User: The target is a DUF7000 family protein from Flavobacteriaceae.

Target sequence: MQSETKREYIKQINYIKDLRSHFRKEYASDFIFGSLYQGTMDCSYFSLTTQELKKLKLKFVIIFNHELMRFEICLSGQNKNIRKNYWALFKDSNWSKYPLAKSIDNSLSIIDHTLAEQLDFDNEEKLTEQIEVESLKFINEIRGVLEH

Starting minibinder: DEDDEQLLEILQDDIENFIEAAQEFIEVAETADFDDPEDREEAQDLYEEVQIHFKNVIEQMKFFAEFEQ

Predicted starting complex, target first:
Amino acid sequence: MQSETKREYIKQINYIKDLRSHFRKEYASDFIFGSLYQGTMDCSYFSLTTQELKKLKLKFVIIFNHELMRFEICLSGQNKNIRKNYWALFKDSNWSKYPLAKSIDNSLSIIDHTLAEQLDFDNEEKLTEQIEVESLKFINEIRGVLEH
Amino acid sequence: DEDDEQLLEILQDDIENFIEAAQEFIEVAETADFDDPEDREEAQDLYEEVQIHFKNVIEQMKFFAEFEQ
């Protein structure tokens, strides 16, 4: 039981490390990547941004929630003021593509999206393809608003 | 044991991430103009990241110890 939980955690962390490496290799010219935060049984994440969004103090975060067994992506900002300003920008526009954070006062995210649920770590290629497709779609929609 | 070796590697990565965060904070703090509110905010944000990574290292050690008990 304890050994089985240990092996599952190790497998999940190794997958997330491989996922980040995949993104770095495939999109090195497109994004600037942050370090992997491995965490414990709460969440693991890494960030990525563009040169233009970095100037706006914005980034994307790909998140694995260990408890819910779910991959997520969000738009986030360097600090609370940045997050609040861009949240208001999206709220005051015709934005409806992905949900805004319900309360910006207690949220580290501006916009959220679930990338994958009911994960099959025995078919990592399919999982990575799904995460990649959904992540790029999310990123491109937001970049379309912010980088013109 | 192979699982224990992999857990040690995970912890080593967490320690390296903490060190990198600390180095970034130091670099910014050494060049910051603390009379400039924007520089103070950046330094504070990076210091908070250092605290998060340090806490993560401590919690990881406790978490891995639970696997051994």
């Amino acid at each position: 039981m304890q050994s089985e939980t240990k092996r599952e955690y190790i497998k999940q962390i190794n997958y997330i490390k491989d996922l980040r490496s995949h993104f770095r290799k495939e999109y090195a010219s497109d994004f600037i990547f942050g370090s992997l935060y491995q965490g414990t049984m709460d969440c693991s994440y890494f960030s990525l941004t563009t040169q233009e969004l970095k100037k706006l103090k914005l980034k994307f975060v790909i998140i694995f929630n260990h408890e819910l067994m779910r991959f997520e992506i969000c738009l986030s900002g360097q600090n609370k003021n940045i997050r609040k300003n861009y949240w208001a920008l999206f709220k005051d526009s015709n934005w409806s593509k992905y949900p805004l954070a319900k309360s910006i006062d207690n949220s580290l995210s501006i916009i959220d999206h679930t990338l994958a649920e009911q994960l099959d770590f025995d078919n990592e290629e399919k999982l990575t393809e799904q995460i990649e497709v959904e992540s790029l779609k999310f990123i491109n929609e937001i970049r379309g608003v912010l980088e013109h | 044991d192979e699982d224990d070796e992999q857990l040690l590697e995970i912890l080593q990565d967490d320690i390296e991430n903490f060190i990198e965060a600390a180095q970034e904070f130091i670099e910014v703090a050494e060049t910051a103009d603390f009379d400039d509110p924007e520089d103070r905010e950046e330094a504070q944000d990076l210091y908070e990241e250092v605290q998060i990574h340090f806490k993560n290292v401590i919690e990881q050690m406790k978490f891995f110890a639970e696997f051994e008990q």

All structures and effects on binding here are computed predictions, not measurements.

In the first trial, how do the binder substitutions isoleucine 10 to glutamine, aspartate 14 to tyrosine and glutamine 60 to glutamate alter the interaction?

Expert: The predicted interaction is diminished, so the starting design remains the running best. There, binder Ile10 rests against target Ile10 and Ile13, Asp14 hydrogen-bonds to target Gln38, and Gln60 bonds to the target's Tyr9 and Gly39 backbone. The variant cannot be placed reliably on the target, so its contacts cannot show which substitution is responsible.

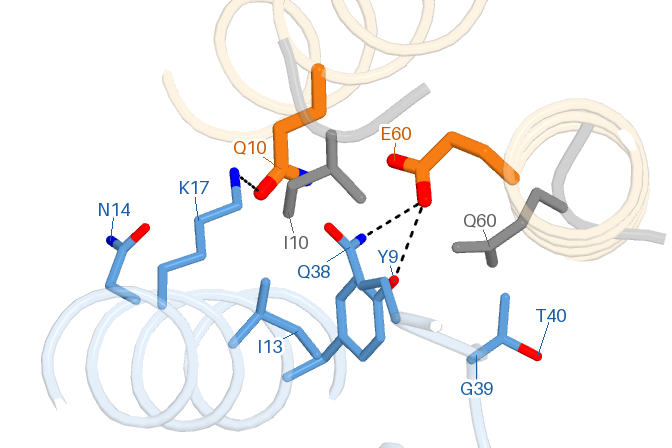
Isoleucine 10 to glutamine and glutamine 60 to glutamate, with old side chains gray, new ones orange, and target residues including Tyr9, Ile13 and Gln38 blue. These views use one predicted model apiece and draw its polar contacts as dashes; the description keeps to bonds found in a majority of the models.

User: Were the binder to carry aspartate 14 to serine and methionine 61 to isoleucine, how would it fare?

Expert: It is predicted to fare better, and both substitutions are kept. Binder Ser14 only grazes target Gln38, which loses its hydrogen bond to Asp14 and gains one to binder Asn56. Position 61 has no lasting target contact either way. Freeing Gln38 may help, but so might a change within the binder's second helix.

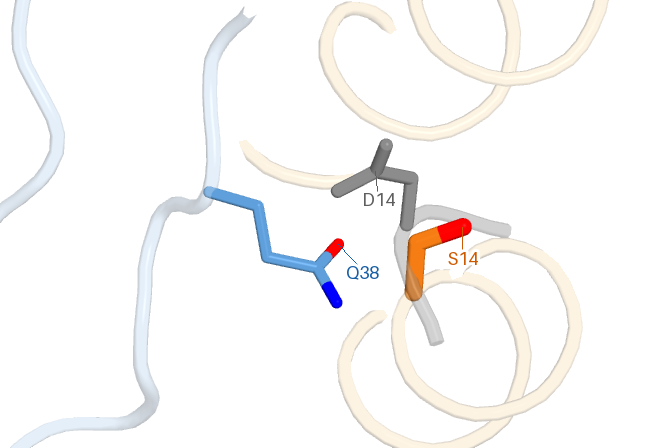
Aspartate 14 to serine, beside target Gln38.

User: Estimate whether asparagine 56 to aspartate, glutamate 66 to leucine and glutamine 69 to leucine improve, impair or maintain binding.

Expert: They maintain predicted binding, and the running best stays. Like the asparagine, binder Asp56 lies against target Tyr37 and hydrogen-bonds to the loop at Gln38 and Gly39. Binder positions 66 and 69 make no steady contact before or after.

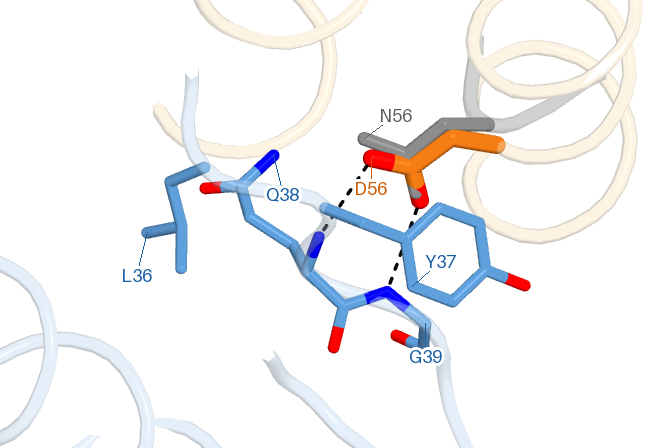
Asparagine 56 to aspartate, with target Tyr37, Gln38 and Gly39.

User: If the running best acquires glutamine 44 to alanine and phenylalanine 67 to leucine, which way does binding move?

Expert: Predicted binding stays flat, and neither is kept. Binder position 44 does not engage the target. Leu67 retains the phenylalanine's contact with target Lys6 but not with Thr5, suggesting that the ring is dispensable.

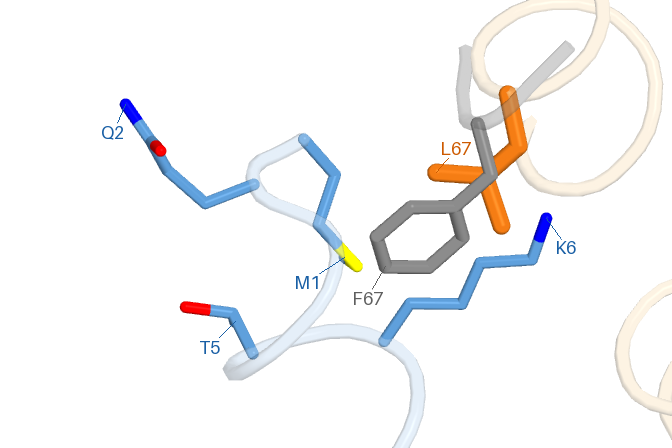
Phenylalanine 67 to leucine, near target Thr5 and Lys6.

User: Is a variant with histidine 53 to phenylalanine and phenylalanine 67 to leucine worth synthesizing for tighter binding?

Expert: Likely yes: predicted binding improves, and it becomes the running best. Binder His53 lies against target Ser35 alone, whereas Phe53 spans Ser35, Leu36 and Tyr37. The larger, nonpolar ring plausibly covers this target loop better. Binder Leu67 again touches target Lys6 and brings no gain in the previous trial, so position 53 is the likelier cause.

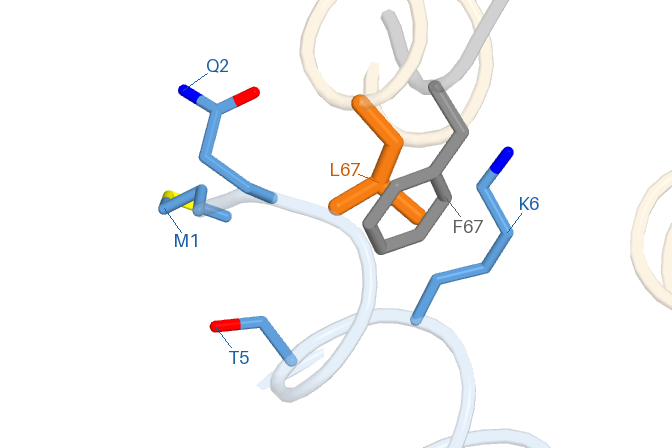
Phenylalanine 67 to leucine, with target Gln2, Thr5 and Lys6.

User: Would asparagine 17 to aspartate and phenylalanine 63 to isoleucine compromise the binder's hold?

Expert: Yes, the modelled hold weakens, and both are dropped. Binder Asn17 hydrogen-bonds to the backbone of target Leu36, while aspartate, which lacks a side-chain donor, does not. Binder Ile63 still meets target Tyr9 and Thr40 but loses the ring's contact with Met41. Either loss could matter.

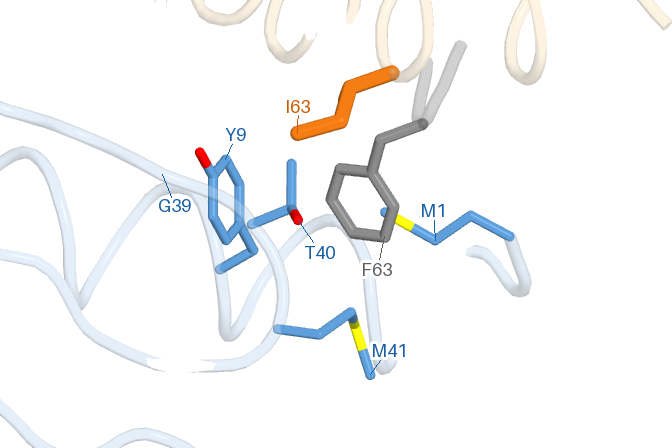
Phenylalanine 63 to isoleucine, with target Tyr9, Thr40 and Met41.

User: How do glutamate 42 to aspartate, phenylalanine 63 to tyrosine and glutamate 68 to asparagine alter the interaction?

Expert: The predicted interaction is enhanced, and all three carry forward. Binder Glu42 only brushes target Gln78, but the shorter Asp42 hydrogen-bonds to it and forms a salt bridge with target Lys57. Binder Tyr63 keeps the phenylalanine's partners, and Asn68 replaces a salt bridge to target Lys6 with a hydrogen bond. Asp42 offers the clearest explanation, though the trial does not isolate it.

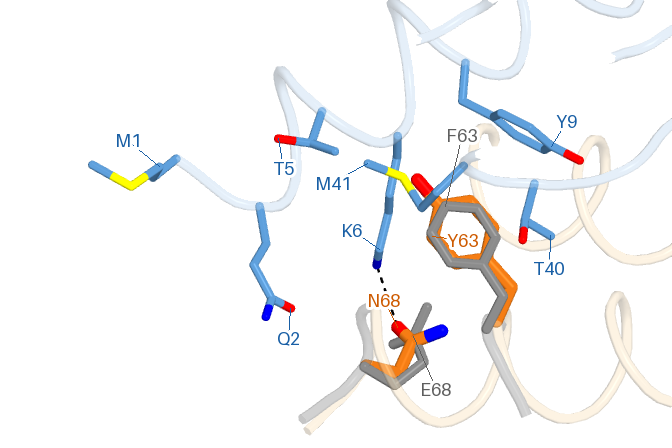
Phenylalanine 63 to tyrosine and glutamate 68 to asparagine, with target Lys6, Tyr9, Thr40 and Met41.

User: With phenylalanine 53 to histidine and asparagine 68 to tyrosine, how would the binder compare with the running best?

Expert: It is predicted to be far worse, so neither is kept. Binder His53 merely skims target Ser35 and Leu36 and loses Tyr37, while binder Tyr68 gives up the hydrogen bond to target Lys6. This fits a preference for phenylalanine at 53, although position 68 may share the blame.

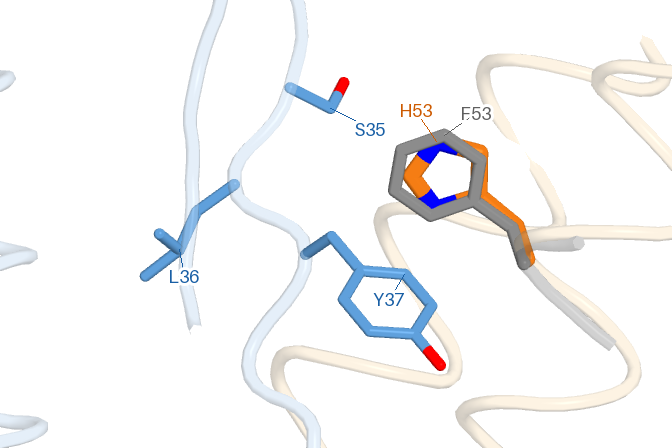
Phenylalanine 53 to histidine, with target Ser35, Leu36 and Tyr37.

User: Do aspartate 4 to asparagine and glutamate 38 to aspartate improve, impair or maintain binding?

Expert: They are expected to maintain it, leaving the running best unchanged. Binder Asn4 hydrogen-bonds to target Lys6 in place of a salt bridge, and binder Asp38 loses the glutamate's bridge to target Lys57. Neither charge pair seems essential.

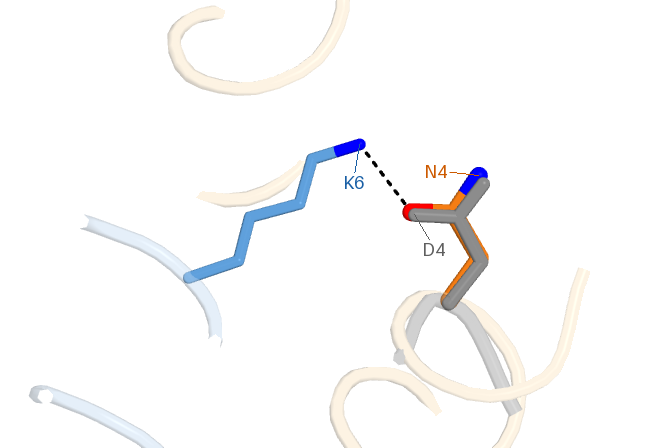
Aspartate 4 to asparagine, beside target Lys6.

User: Where would binding move with aspartate 42 to serine and glutamine 69 to tyrosine?

Expert: Downward, by the prediction, so both are discarded. Binder Ser42 loses the aspartate's links to target Lys57 and Gln78, and binder Glu38 also lets go of that lysine. Position 69 loses only a faint touch on target Gln2, so the missing acid is the more probable cause.

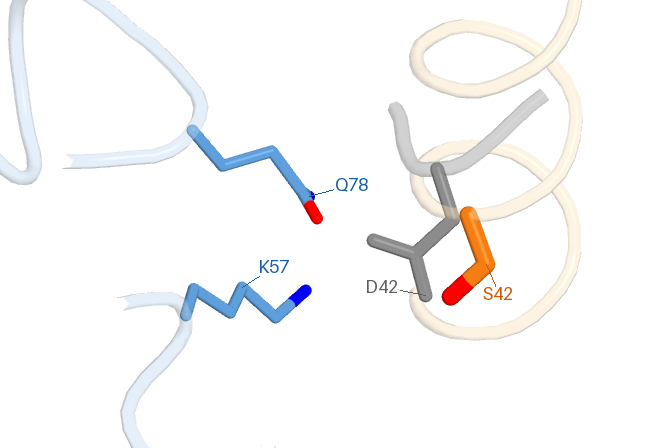
Aspartate 42 to serine, with target Lys57 and Gln78.

User: For tighter binding, is asparagine 56 to threonine with leucine 67 to lysine worth making?

Expert: No, predicted binding is far worse, and the running best stands. Binder Thr56 bonds to target Tyr37 instead of Gln38 and Gly39, and binder Gln60 also loses its bond to Gly39. Binder Leu67 sits against target Thr5 and Lys6, whereas Lys67 hardly reaches target Gln2. A branched threonine may fit the helix poorly, and target Lys6 may repel the new lysine, but the effects cannot be separated.

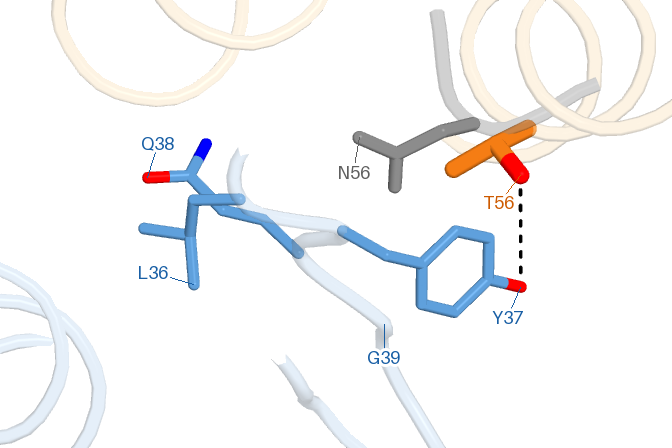
Asparagine 56 to threonine, with target Tyr37, Gln38 and Gly39.

User: Would isoleucine 52 to proline and glutamine 60 to leucine compromise the hold?

Expert: Yes, the predicted hold loosens, and neither is retained. Binder Leu60 touches target Tyr9 and Thr40 but cannot make the glutamine's hydrogen bonds to Tyr9 and the Gly39 backbone. Binder Pro52 meets target Tyr37 as isoleucine does, yet proline tends to distort helices, so both substitutions may contribute.

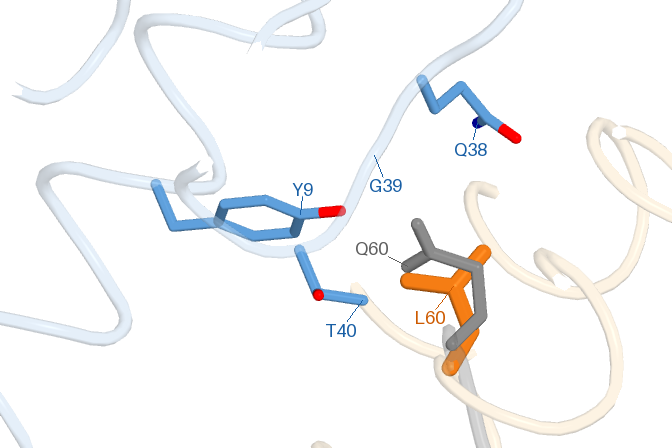
Glutamine 60 to leucine, with target Tyr9, Gly39 and Thr40.

User: State how aspartate 3 to glutamate, glutamate 9 to lysine and tyrosine 63 to phenylalanine alter the interaction.

Expert: They leave the computed interaction about the same and are not kept. Binder Glu3 gains a hydrogen bond to target Ser3 and a salt bridge with target Arg7. Meanwhile, binder Lys9 brings a like charge near target Lys17, and Phe63 loses the contact with target Met41. Gains and losses may cancel.

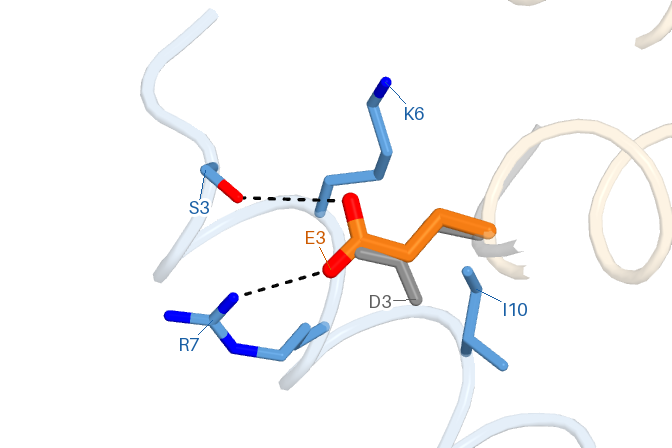
Aspartate 3 to glutamate, with target Ser3, Lys6, Arg7 and Ile10.

User: Were the binder to carry serine 14 to glycine and glutamate 49 to arginine, how would it fare?

Expert: It is predicted to do worse than the running best, which stays. Binder Glu49 is in slight contact with target Lys59, and arginine puts a positive charge beside that lysine. Binder Gly14 grazes target Gln38 as serine does, but glycine can destabilize a helix. Repulsion and flexibility are both plausible costs.

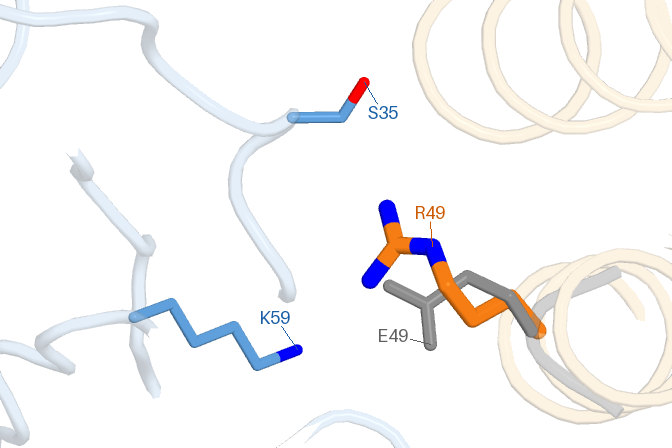
Glutamate 49 to arginine, with target Ser35 and Lys59.

User: Estimate the effect of asparagine 17 to serine and lysine 55 to asparagine on binding.

Expert: Predicted binding improves, and both join the running best. Binder Ser17 keeps the hydrogen bond to the target's Leu36 backbone, though it no longer rests on Ser35. Binder Asn55 drops the lysine's marginal contact with target Tyr37. Nothing new forms, so the contacts do not explain the gain.

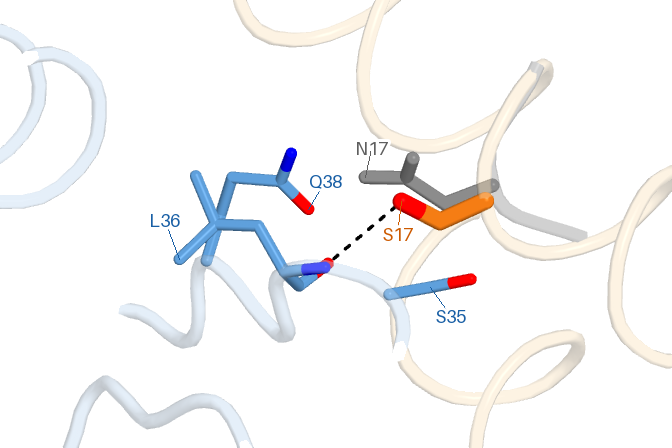
Asparagine 17 to serine, with target Ser35, Leu36 and Gln38.

User: If the running best acquires leucine 7 to tryptophan and serine 17 to leucine, which direction does binding take?

Expert: Sharply downward in the prediction, and both are rejected. Binder Leu17 cannot make the serine's bond to the target's Leu36 backbone, and binder Glu20 loses its bond to target Ser35. Binder Trp7 meets target Lys6, Tyr9 and Ile10 just as leucine does. The lost polar links may explain the drop, though the tryptophan's bulk could also matter.

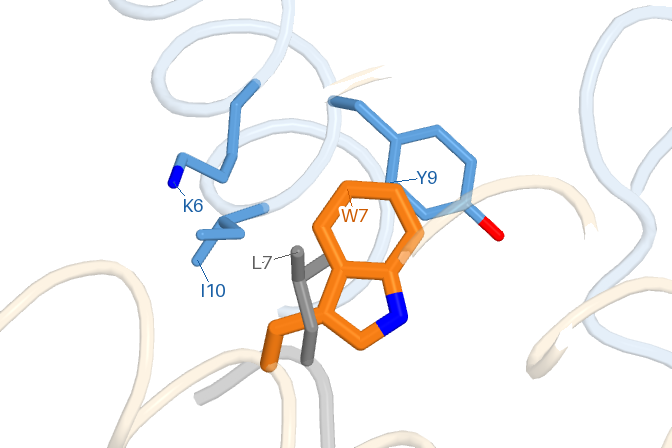
Leucine 7 to tryptophan, with target Lys6, Tyr9 and Ile10.

User: Is asparagine 56 to alanine with glutamine 69 to arginine worth synthesizing for tighter binding?

Expert: Probably not: predicted binding looks unchanged, and the running best stays. Binder Ala56 still touches target Tyr37 but loses the hydrogen bonds to Gln38 and Gly39, while binder Arg69 loses a faint contact with target Gln2. The asparagine's bonds thus seem dispensable, and their loss alone is unlikely to explain the threonine variant.

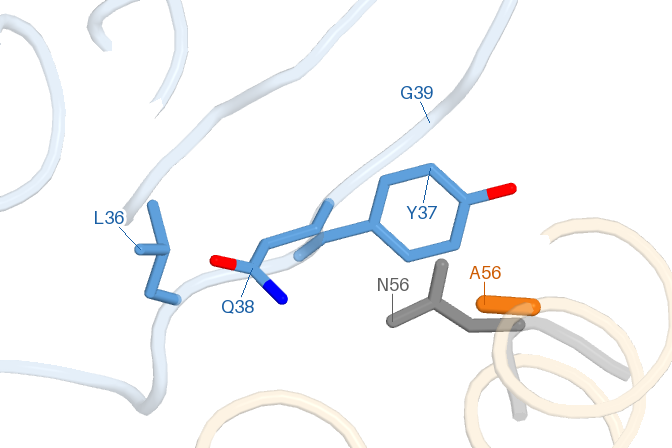
Asparagine 56 to alanine, with target Tyr37, Gln38 and Gly39.

User: Would glutamate 9 to methionine, aspartate 42 to glutamate and asparagine 56 to leucine compromise the hold?

Expert: Yes, the hold is expected to weaken, so none is kept. Binder Glu42 loses the aspartate's links to target Lys57 and Gln78 despite having the same charge. Binder Leu56 lies against target Tyr37 and Gln38 without hydrogen bonds, and Met9 gives up a slight contact with target Lys17. Since alanine is tolerated at 56, bulk there or extra length at 42 is the likelier problem.

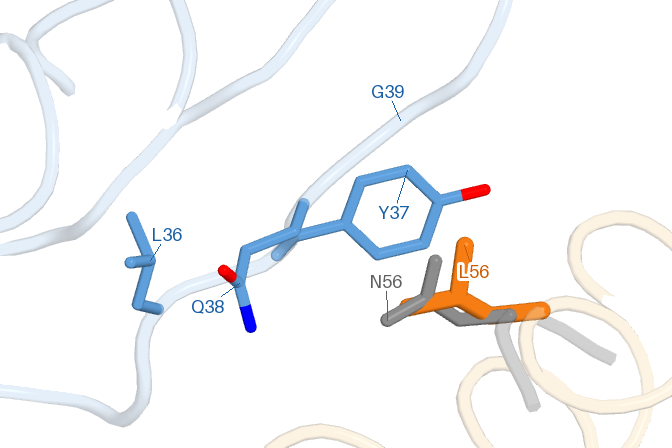
Asparagine 56 to leucine, with target Tyr37, Gln38 and Gly39.

User: Which design is best overall, and what does this target want from a binder?

Expert: The best design is: DEDDEQLLEILQDSIESFIEAAQEFIEVAETADFDDPEDREDAQDLYEEVQIFFNNVIEQIKYFAELNQ

It carries Ser14, Ser17, Asp42, Phe53, Asn55, Ile61, Tyr63, Leu67 and Asn68. Its predicted binding is far better than the start's, with a confidently modelled interface.

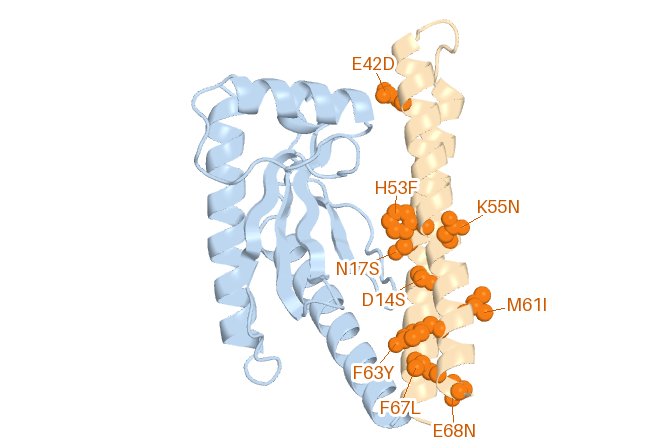
The final complex, with the target pale blue, the binder pale orange and side chains that differ from the start as orange spheres.

Because the substitutions come in groups, preferences at single positions are inferences. Along the target loop from Ser35 to Met41, the predictions favor a binder with phenylalanine at 53, an aromatic ring at 63, a small hydrogen-bond donor at 17, and glutamine at 60 linking target Tyr9 and Gly39. Serine suits binder position 14, and 56 accepts asparagine, aspartate or alanine.

Against the target helix, nonpolar Leu7, Ile10 and Leu67 of the binder supply the packing, flanked by acids that pair with target Lys6, Arg7 and Lys17. At target Lys57 and Gln78, the predictions favor aspartate at binder position 42 over serine or glutamate.

They disfavor binders that put positive charge at 49 or 67, bring proline or glycine into the helices, place threonine or leucine at 56, or swap the hydrogen-bonding side chains at 17 and 60 for leucine.